# Fitting a nanobody to a DUF177 protein

We begin with a nanobody whose three binding loops lie across a helix and its neighbouring loops on our target, a DUF177 domain-containing protein from the Terrabacteria group.

The starting design: QVQLQESGGGLVQPGGSLRLSCAASGTTSILILLGWYRQAPGKERELVASIFTKRNIYYAESVEGRFTISRDNVKNTLYLQMNSLKPEDTAMYYCRDYIRGSWGQGTQVTVSS

The target: MKILLKELKEKTSLDFTYDFQNEIKEIDDILSIKPASIQIDVNIIEEEVVLDFNVEVDMELACAKTLKPVSYHMDIREEVIFGKDEDADFMLTDYIELSDIIFGYIISEKPYTIYHPDAKKISFEEEKSPHPAFAELDTLLKK

Structure prediction before any mutation:
């Protein structure tokens, strides 16, 4: 989803959804993604454009051990600076590719390693204290 | 269609340093999320480092503190500064543009006495 810089400068915010289904085809460990809810606050400061992204999206990631789907909710609240000096994150151009920026966040914010709860049972260390374990002794999970 | 070309690989002794470069061409769009991968003989390709913004940088545990990823948005170039090199760092190193799904051809790094 592109926006002209001129159009962006006339706005204070953007609010839309975007479906990254086609974009995740190149990312092996994202198995599925629901439409992302996107809200952007626009701030123009001299020669800079500052976008404050608020993105919520649900996806399924591949378990690092079993490859089973693991549900993951992502909530991105980040600032991006477009400009011409070295303090900017990206160069300011006639268009901003908003969907590409957001997809960059999705890839960079997802955990590189995630485990399905079932894979946790295949522990190799010795904290052997086991049993009735989880079904009964919920006090082990009180943190 | 973006084309990625790595350079800066070579032979170096343990403890030495190398700086890899990855030049991007064939696109007028900005580069968003870039990374370095490596593949040693007989192993799967693994992520070494990635960079999105100045505040969103990832390093694999095996290289953290020794390697530094950086980018030059004016030159459309990605860098990997590799210090304190170990024989275990011997691999073909590849750069990647995540958004376009593009890979470079690779540059060989060999750490050997």
């Amino acid at each position: 989803m592109k926006i002209l810089l001129k159009e962006l400068k006339e706005k204070t915010s953007l609010d839309f959804t975007y479906d990254f289904q086609n974009e995740i085809k190149e990312i092996d460990d994202i198995l599925s993604i629901k439409p992302a809810s996107i809200q952007i606050d626009v701030n123009i400061i001299e020669e800079e454009v500052v976008l404050d992204f608020n993105v919520e999206v649900d996806m399924e990631l591949a378990c690092a051990k079993t490859l089973k789907p693991v549900s993951y909710h992502m909530d991105i609240r980040e600032e991006v600076i477009f400009g011409k000096d070295e303090d900017a994150d990206f160069m300011l151009t006639d268009y901003i590719e908003l969907s590409d920026i957001i997809f960059g966040y999705i890839i960079s914010e997802k955990p590189y390693t995630i485990y399905h709860p079932d894979a946790k049972k295949i522990s190799f260390e010795e904290e052997k204290s086991p049993h009735p374990a989880f079904a009964e002794l919920d006090t082990l999970l009180k943190k | 269609q973006v084309q990625l070309q790595e350079s800066g690989g070579g032979l170096v002794q343990p403890g030495g340093s190398l700086r890899l470069s990855c030049a991007a061409s064939g696109t007028t769009s900005i580069l968003i999320l870039l990374g370095w991968y490596r593949q040693a003989p007989g192993k799967e390709r693994e992520l070494v480092a990635s960079i999105f913004t100045k505040r969103n940088i990832y390093y694999a545990e095996s290289v953290e503190g020794r390697f530094t990823i950086s980018r030059d948005n004016v030159k459309n170039t990605l860098y990997l500064q590799m210090n304190s090199l170990k024989p275990e760092d011997t691999a073909m190193y590849y750069c990647r543009d995540y958004i376009r799904g593009s890979w470079g051809q690779g540059t060989q790094v060999t750490v050997s006495s």

Every structure and outcome here is a model's prediction rather than an experimental finding. Residues are numbered sequentially along each chain, without an antibody numbering scheme.

In the binder's first loop, CDR1, Ile30 and Ile32 rest on target Phe90, while Leu33 meets Gly104 and Ile107 in the target helix. From CDR2, Phe52 spans Phe90 and that helix, and Arg55 forms a salt bridge with target Asp89. CDR3 sets Ile99 against target Asp100 and Phe103. We compare each variant with the working design, the best so far, and all edits are to the binder.

## Variant 1

Changing Leu33 to Tyr in CDR1 and Lys54 to Pro in CDR2 gives a predicted gain. Tyr33 keeps leucine's contacts with target Gly104 and Ile107 and also reaches Ser108. Pro54 trades a hydrogen bond to the backbone of target Glu86 for packing against Asp89. The binder shifts, and its Arg100 pairs with target Asp100. The larger ring may cover the helix better, and proline may steady its loop, but we cannot divide the credit. Both edits carry forward.

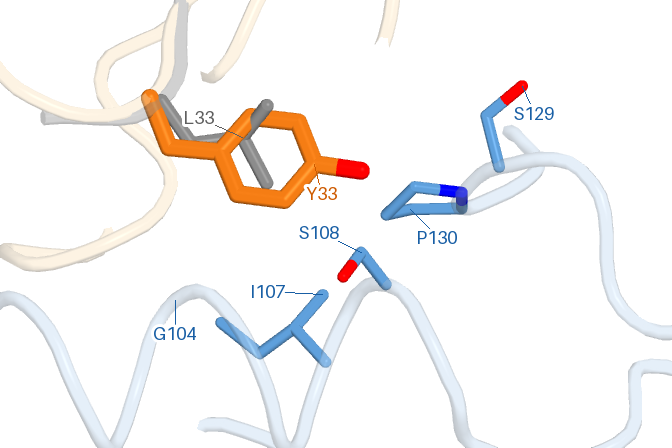
Leu33 to Tyr near target Gly104, Ile107 and Ser108, with the old binder overlaid on the new pose, the old side chain gray, the new orange and target residues blue. Throughout, dashed lines are the polar contacts of just the one model drawn; the text follows the consensus of the predictions, so the two can differ.

## Variant 2

Next come Ile32 to Thr, Tyr33 to Phe, Thr53 to Ile and Ile99 to Pro, and we expect a far weaker binder. Thr32 keeps target Phe90 but loses Asp100 and Ile101. Although Phe33 adds target Phe103 and Leu137, binder Phe52 leaves target Phe90 as the pose moves. A small polar residue at 32 may suit this greasy patch poorly.

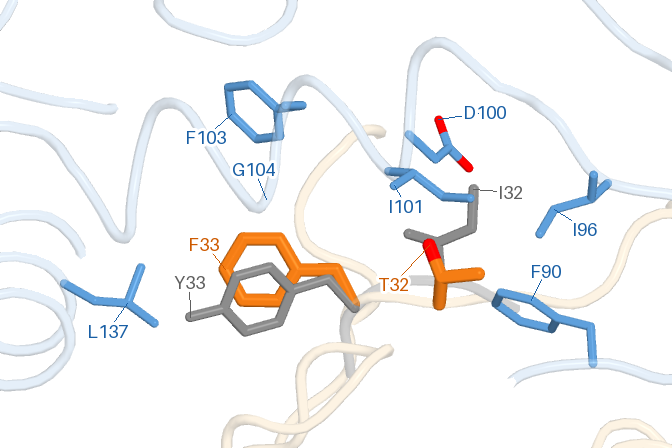
Tyr33 to Phe and Ile32 to Thr, overlaid on the new pose, near target Phe90, Ile101 and Phe103.

## Variant 3

With Phe52 to Trp and Tyr58 to Glu in CDR2, the nanobody is much less likely to bind, by the model. Phe52 had rested on target Phe90, Gly104 and Tyr105, while Tyr58 only grazed the target. Now no reliable pose emerges, so crowding by tryptophan and repulsion of glutamate by this acidic target remain guesses.

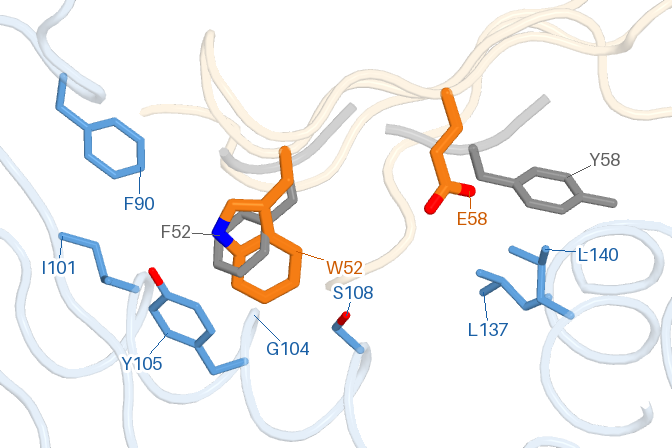
Phe52 to Trp and Tyr58 to Glu, with target Phe90, Gly104 and Tyr105.

## Variant 4

Leu31 to Tyr in CDR1 and Arg100 to Tyr in CDR3 bring a large predicted loss. Position 31 gives up its faint touch on target Phe90, and Tyr100 replaces the salt bridge to target Asp100 with a hydrogen bond. Losing the charge pair may matter, though the pose also moves.

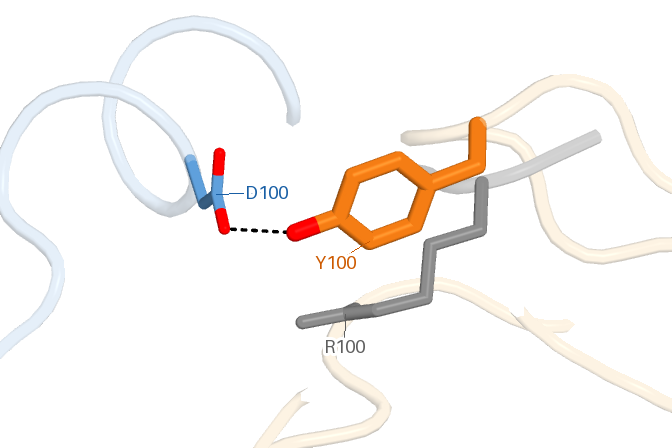
Binder Arg100 to Tyr beside target Asp100.

## Variant 5

Ile32 to Tyr and Tyr98 to Thr leave predicted binding about the same. Tyr32 retains target Phe90, Asp100 and Ile101 and adds a hydrogen bond to the backbone of Glu97. In CDR3, position 98 only brushes target Ile107 either way. Extra contacts need not bring a gain, and we keep the working design.

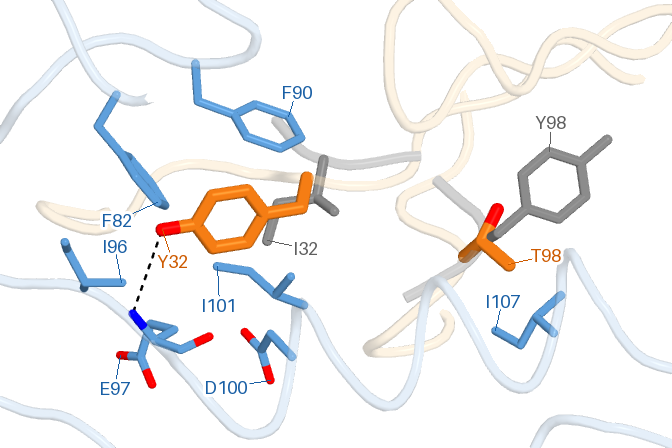
Ile32 to Tyr and Tyr98 to Thr near target Phe90, Glu97 and Ile107.

## Variant 6

Together, Phe52 to Tyr and Tyr98 to Asn are predicted to impair binding severely. Tyr52 keeps its packing and hydrogen-bonds to the backbone of target Ile101, while Asn98 stays peripheral. But the binder shifts, taking Tyr33 off target Gly104 and Ile99 off target Asp100. Accommodating a hydroxyl at 52 may cost more than its bond returns.

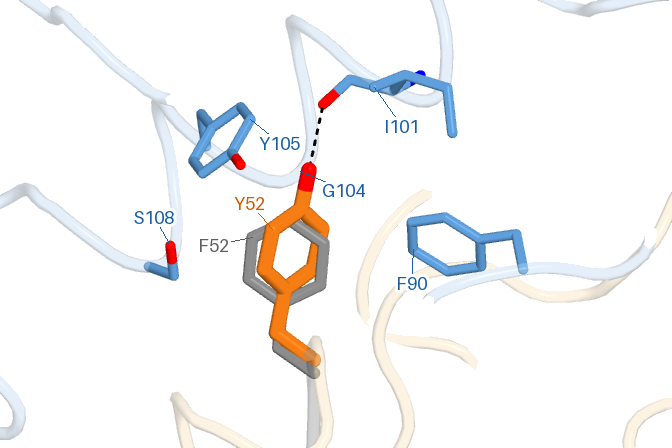
Phe52 to Tyr among target Phe90, Ile101, Gly104 and Tyr105.

## Variant 7

Now we change Phe52 to Leu, Asn56 to His, Tyr58 to Arg and Ile99 to Leu, a set predicted to improve binding. Leu52 holds target Phe90, Gly104 and Tyr105 and adds Ser108. Two barely engaged CDR2 positions find partners: His56 hydrogen-bonds to target Glu78, and Arg58 bonds to the backbone of target Ser108 and Lys110 while resting on Tyr112. Leu99 keeps isoleucine's contacts.

Arginine's long reach and hydrogen-bond donors plausibly suit those backbone carbonyls, despite the positive charge of target Lys110 nearby. In the shifted pose, binder Arg96 also bonds to the backbone of target Glu26, and Tyr98 meets target Ile27. No edit is isolated, and all four join the working design.

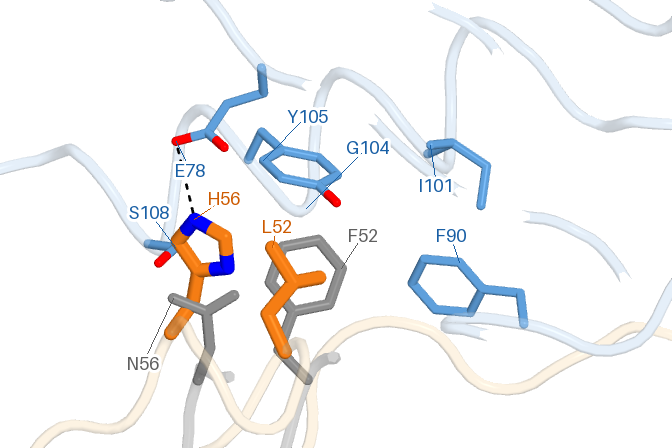
Phe52 to Leu and Asn56 to His near target Glu78, Phe90, Tyr105 and Ser108.

## Variant 8

Ser29 to Gly and Arg55 to Tyr make little predicted difference. CDR1 loses Ser29's hydrogen bond to target Glu97, and CDR2 loses Arg55's salt bridge to target Asp89. Both links seem dispensable, perhaps because water competes for them. Neither edit is kept.

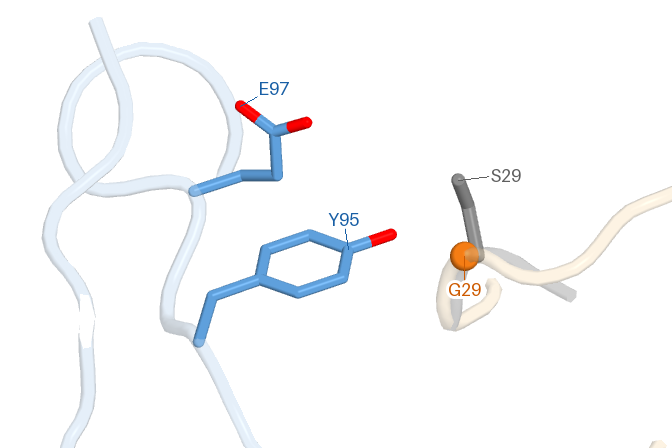
Ser29 to Gly near target Tyr95 and Glu97.

## Variant 9

Combining Ser29 to Lys, Ile30 to Pro, Leu99 to Val and Arg100 to Ser is expected to make a weaker binder. Lys29 gains a salt bridge to target Asp100, and the edited CDR3 positions keep their partners. However, both Pro30 and binder Leu52 are now off target Phe90, which may outweigh the new charge pair.

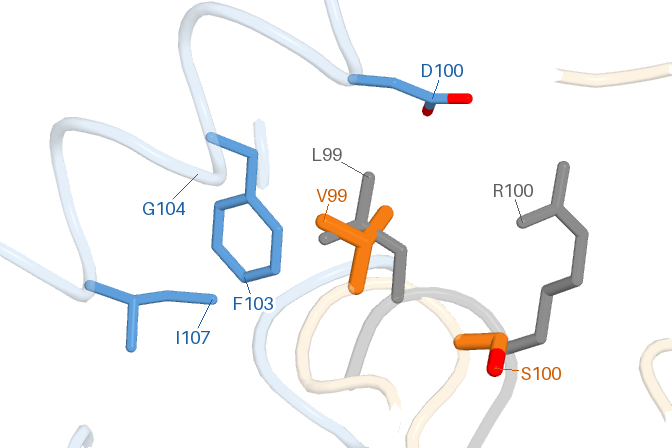
Leu99 to Val and Arg100 to Ser near target Asp100, Phe103 and Ile107.

## Variant 10

For Ile30 to Leu, Tyr33 to Phe, Leu52 to Phe and Arg96 to His, the predicted loss is large. The first three largely preserve their packing, but the shorter His96 lacks arginine's bond to the backbone of target Glu26. The pose moves, and binder Tyr98 leaves target Ile27. A loosened CDR3 could contribute, as could the missing hydroxyl at 33.

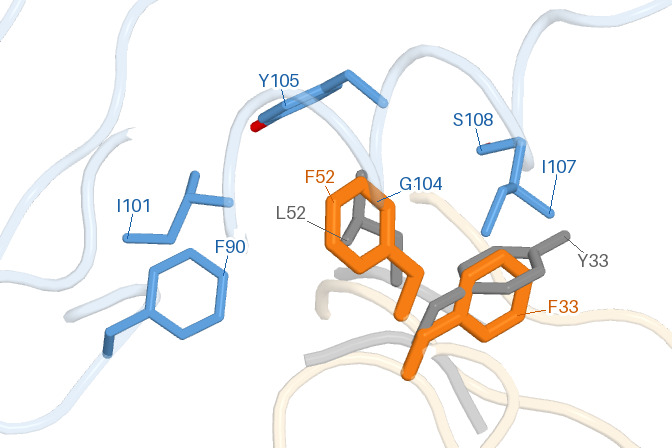
Leu52 to Phe and Tyr33 to Phe near target Phe90, Gly104, Ile107 and Ser108.

## Variant 11

Tyr33 to Phe, Leu52 to Gly, Arg58 to Glu and Tyr98 to Trp make binding far less likely, by the model. There is no trustworthy pose to inspect. Chemically, though, glycine removes the side chain that bridged target Phe90 and the helix, and glutamate cannot donate the hydrogen bonds that Arg58 gave the target backbone.

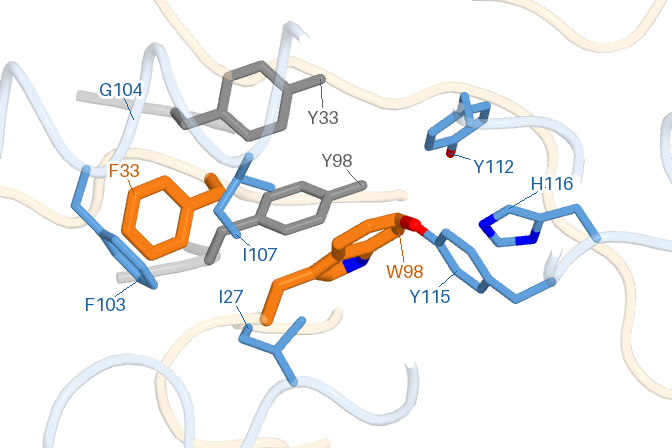
Tyr98 to Trp and Tyr33 to Phe, with target Ile27, Phe103 and Ile107.

## Variant 12

We turn to Ser29 to Lys and Tyr98 to Phe, and get a predicted loss. Lys29 lacks serine's bond to target Glu97, and Phe98 only skims target Ile27 and Ile107. Binder Arg55 gains links to target Glu79, but Leu52 loses target Phe90 and Ser108, and His56 loses target Glu78. The cost may lie partly away from the edits.

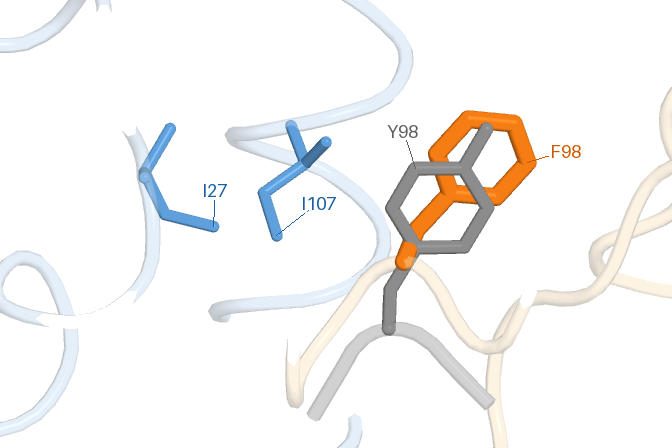
Tyr98 to Phe beside target Ile27 and Ile107.

## Variant 13

Pairing Ile30 to Pro with His56 to Asn is predicted to impair binding. Pro30 lies against target Glu97 instead of Phe90, and Asn56 bonds to target Ser108 instead of Glu78. Binder Leu52 again loses target Phe90. As in variant 9, uncovering that ring is a plausible cause.

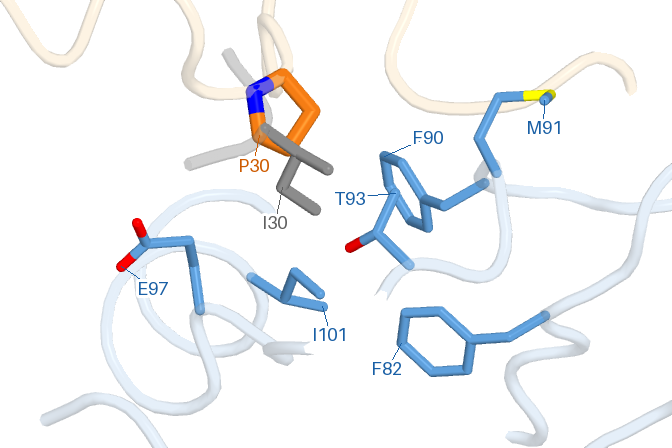
Ile30 to Pro near target Phe90, Met91 and Glu97.

## Variant 14

With Tyr33 to Arg and Arg96 to Lys, we expect a much weaker binder. The model cannot place it with confidence. Tyr33 had lain against target Ile107 and Ser108, where a charge may be unwelcome, and lysine may not reproduce Arg96's bond to target Glu26. Without a pose, neither idea can be checked.

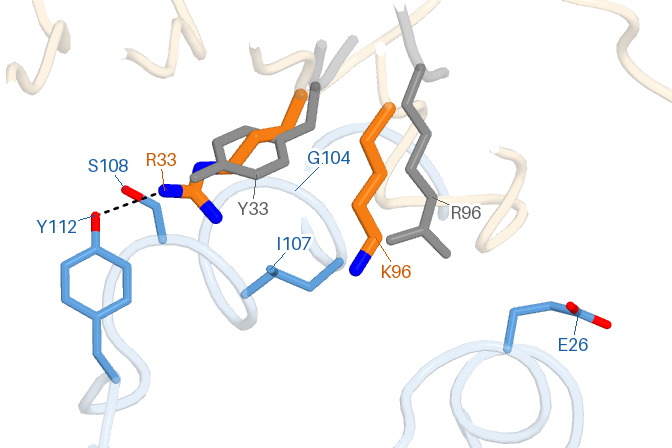
Tyr33 to Arg and Arg96 to Lys, with target Glu26, Ile107 and Ser108.

## Variant 15

Ile30 to Gly and His56 to Leu leave the nanobody less likely to bind, by the model. Gly30 has no side chain to offer target Phe90, and Leu56 exchanges the bond to target Glu78 for packing on Tyr105. The binder shifts, and Leu52 also leaves target Phe90, again suggesting that this ring needs covering.

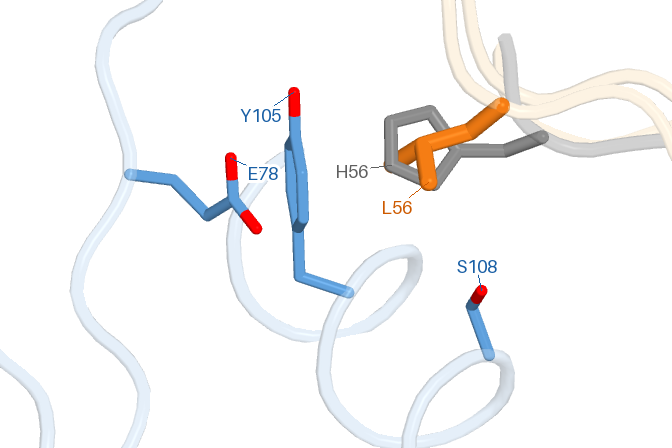
His56 to Leu near target Glu78, Tyr105 and Ser108.

## Variant 16

Here Ile32 to Val, Tyr33 to Phe, His56 to Tyr and Gly101 to Tyr produce a large predicted loss. Positions 32 and 33 keep their partners, Tyr56 bonds to target Glu109 in place of Glu78, and Tyr101 in CDR3 reaches target Glu23, Glu26 and Ile27. Binder Leu52 slips off target Phe90 and Ser108, but the contacts do not explain so steep a fall.

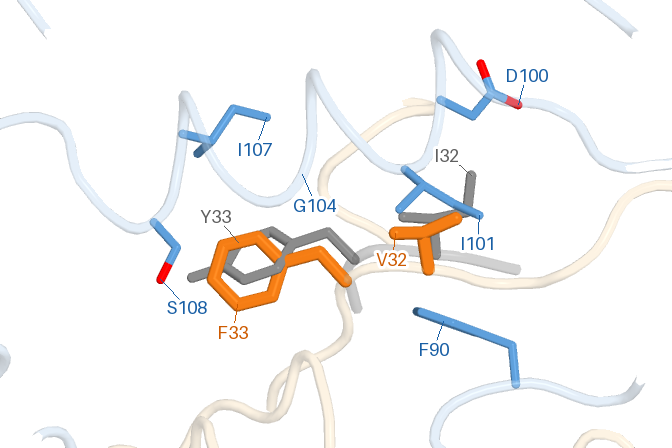
Ile32 to Val and Tyr33 to Phe near target Phe90, Ile101 and Ile107.

## Variant 17

After Ser29 to Asn and Ile32 to Val, predicted binding is essentially unchanged. Valine, also branched and nonpolar, keeps target Phe90, Asp100 and Ile101. Asn29 drops the bond to target Glu97, while binder Tyr37 and Arg100 gain polar links to target Asp138 and Asp100. Valine alone therefore seems unlikely to explain variant 16. The working design stays.

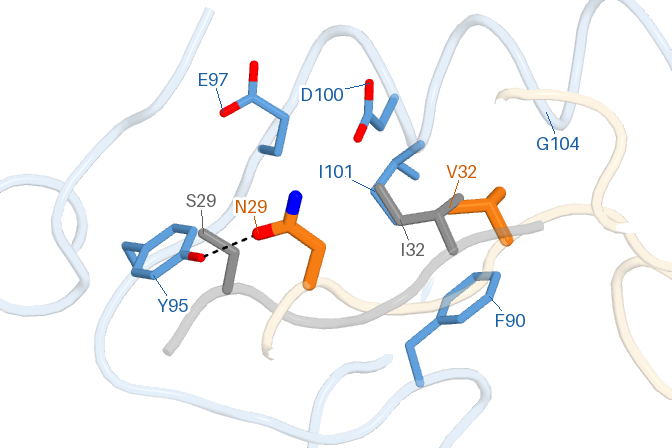
Ile32 to Val and Ser29 to Asn near target Phe90, Tyr95, Glu97 and Ile101.

## Variant 18

Leu31 to Gln, Ile32 to Leu, Thr53 to Asn and Leu99 to Val are predicted to impair binding sharply. Gln31 takes over target Phe90 and Ile101, Leu32 loses steady contact, and binder Ile30 leaves Phe90. Asn53 adds a bond to target Tyr105, and Val99 keeps its partners. CDR1 appears to rearrange, putting a polar side chain on a surface better suited to isoleucine.

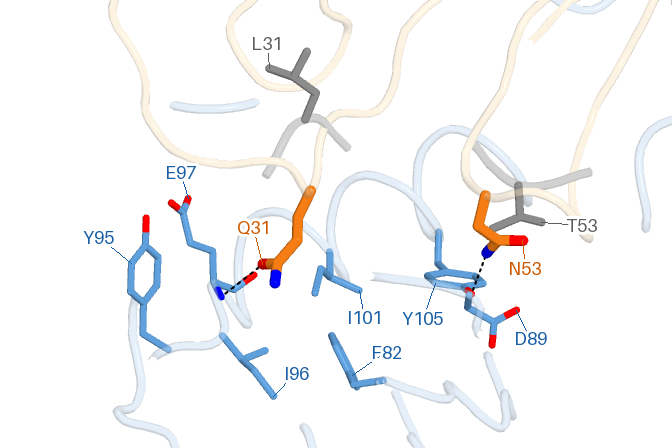
Leu31 to Gln and Thr53 to Asn near target Asp89, Glu97, Ile101 and Tyr105.

## What this target wants

The best design overall is variant 7: QVQLQESGGGLVQPGGSLRLSCAASGTTSILIYLGWYRQAPGKERELVASILTPRHIRYAESVEGRFTISRDNVKNTLYLQMNSLKPEDTAMYYCRDYLRGSWGQGTQVTVSS

It carries Leu33 to Tyr, Phe52 to Leu, Lys54 to Pro, Asn56 to His, Tyr58 to Arg and Ile99 to Leu. Its interface is modelled with confidence, and it is expected to be a far stronger binder than the starting design.

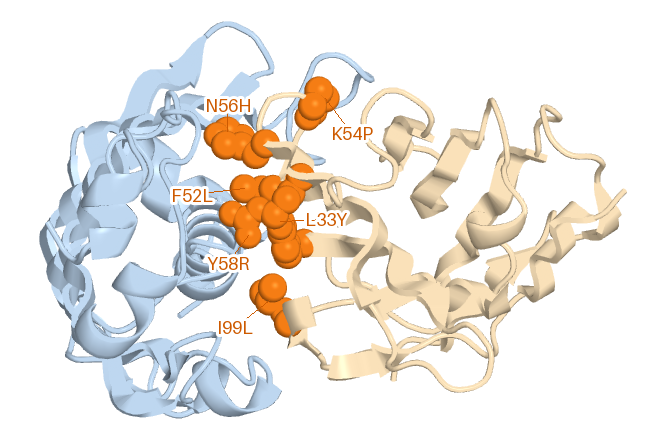
The final complex, with the target pale blue, the binder pale orange and side chains that differ from the start as orange spheres.

The predictions favor nonpolar cover over target Phe90 and the helix from Asp100 to Ser108. On the binder, that means isoleucine at 30, leucine at 52 and 99, and a residue at 32 that spans ring and helix, as isoleucine, valine and tyrosine do. They also favor tyrosine at 33: every variant replacing it fares far worse, though always alongside other edits.

Around that core, the favored design places hydrogen-bond donors, with His56 facing target Glu78, and Arg58 and Arg96 facing the target backbone. Binder positions 29 and 55 look more forgiving.

With the caution that these edits come in groups, the predictions argue against proline or glycine at 30, tryptophan, tyrosine or glycine at 52, glutamate at 58, and replacing Arg96. Above all, they favor keeping target Phe90 and the helix covered over collecting extra contacts at the rim.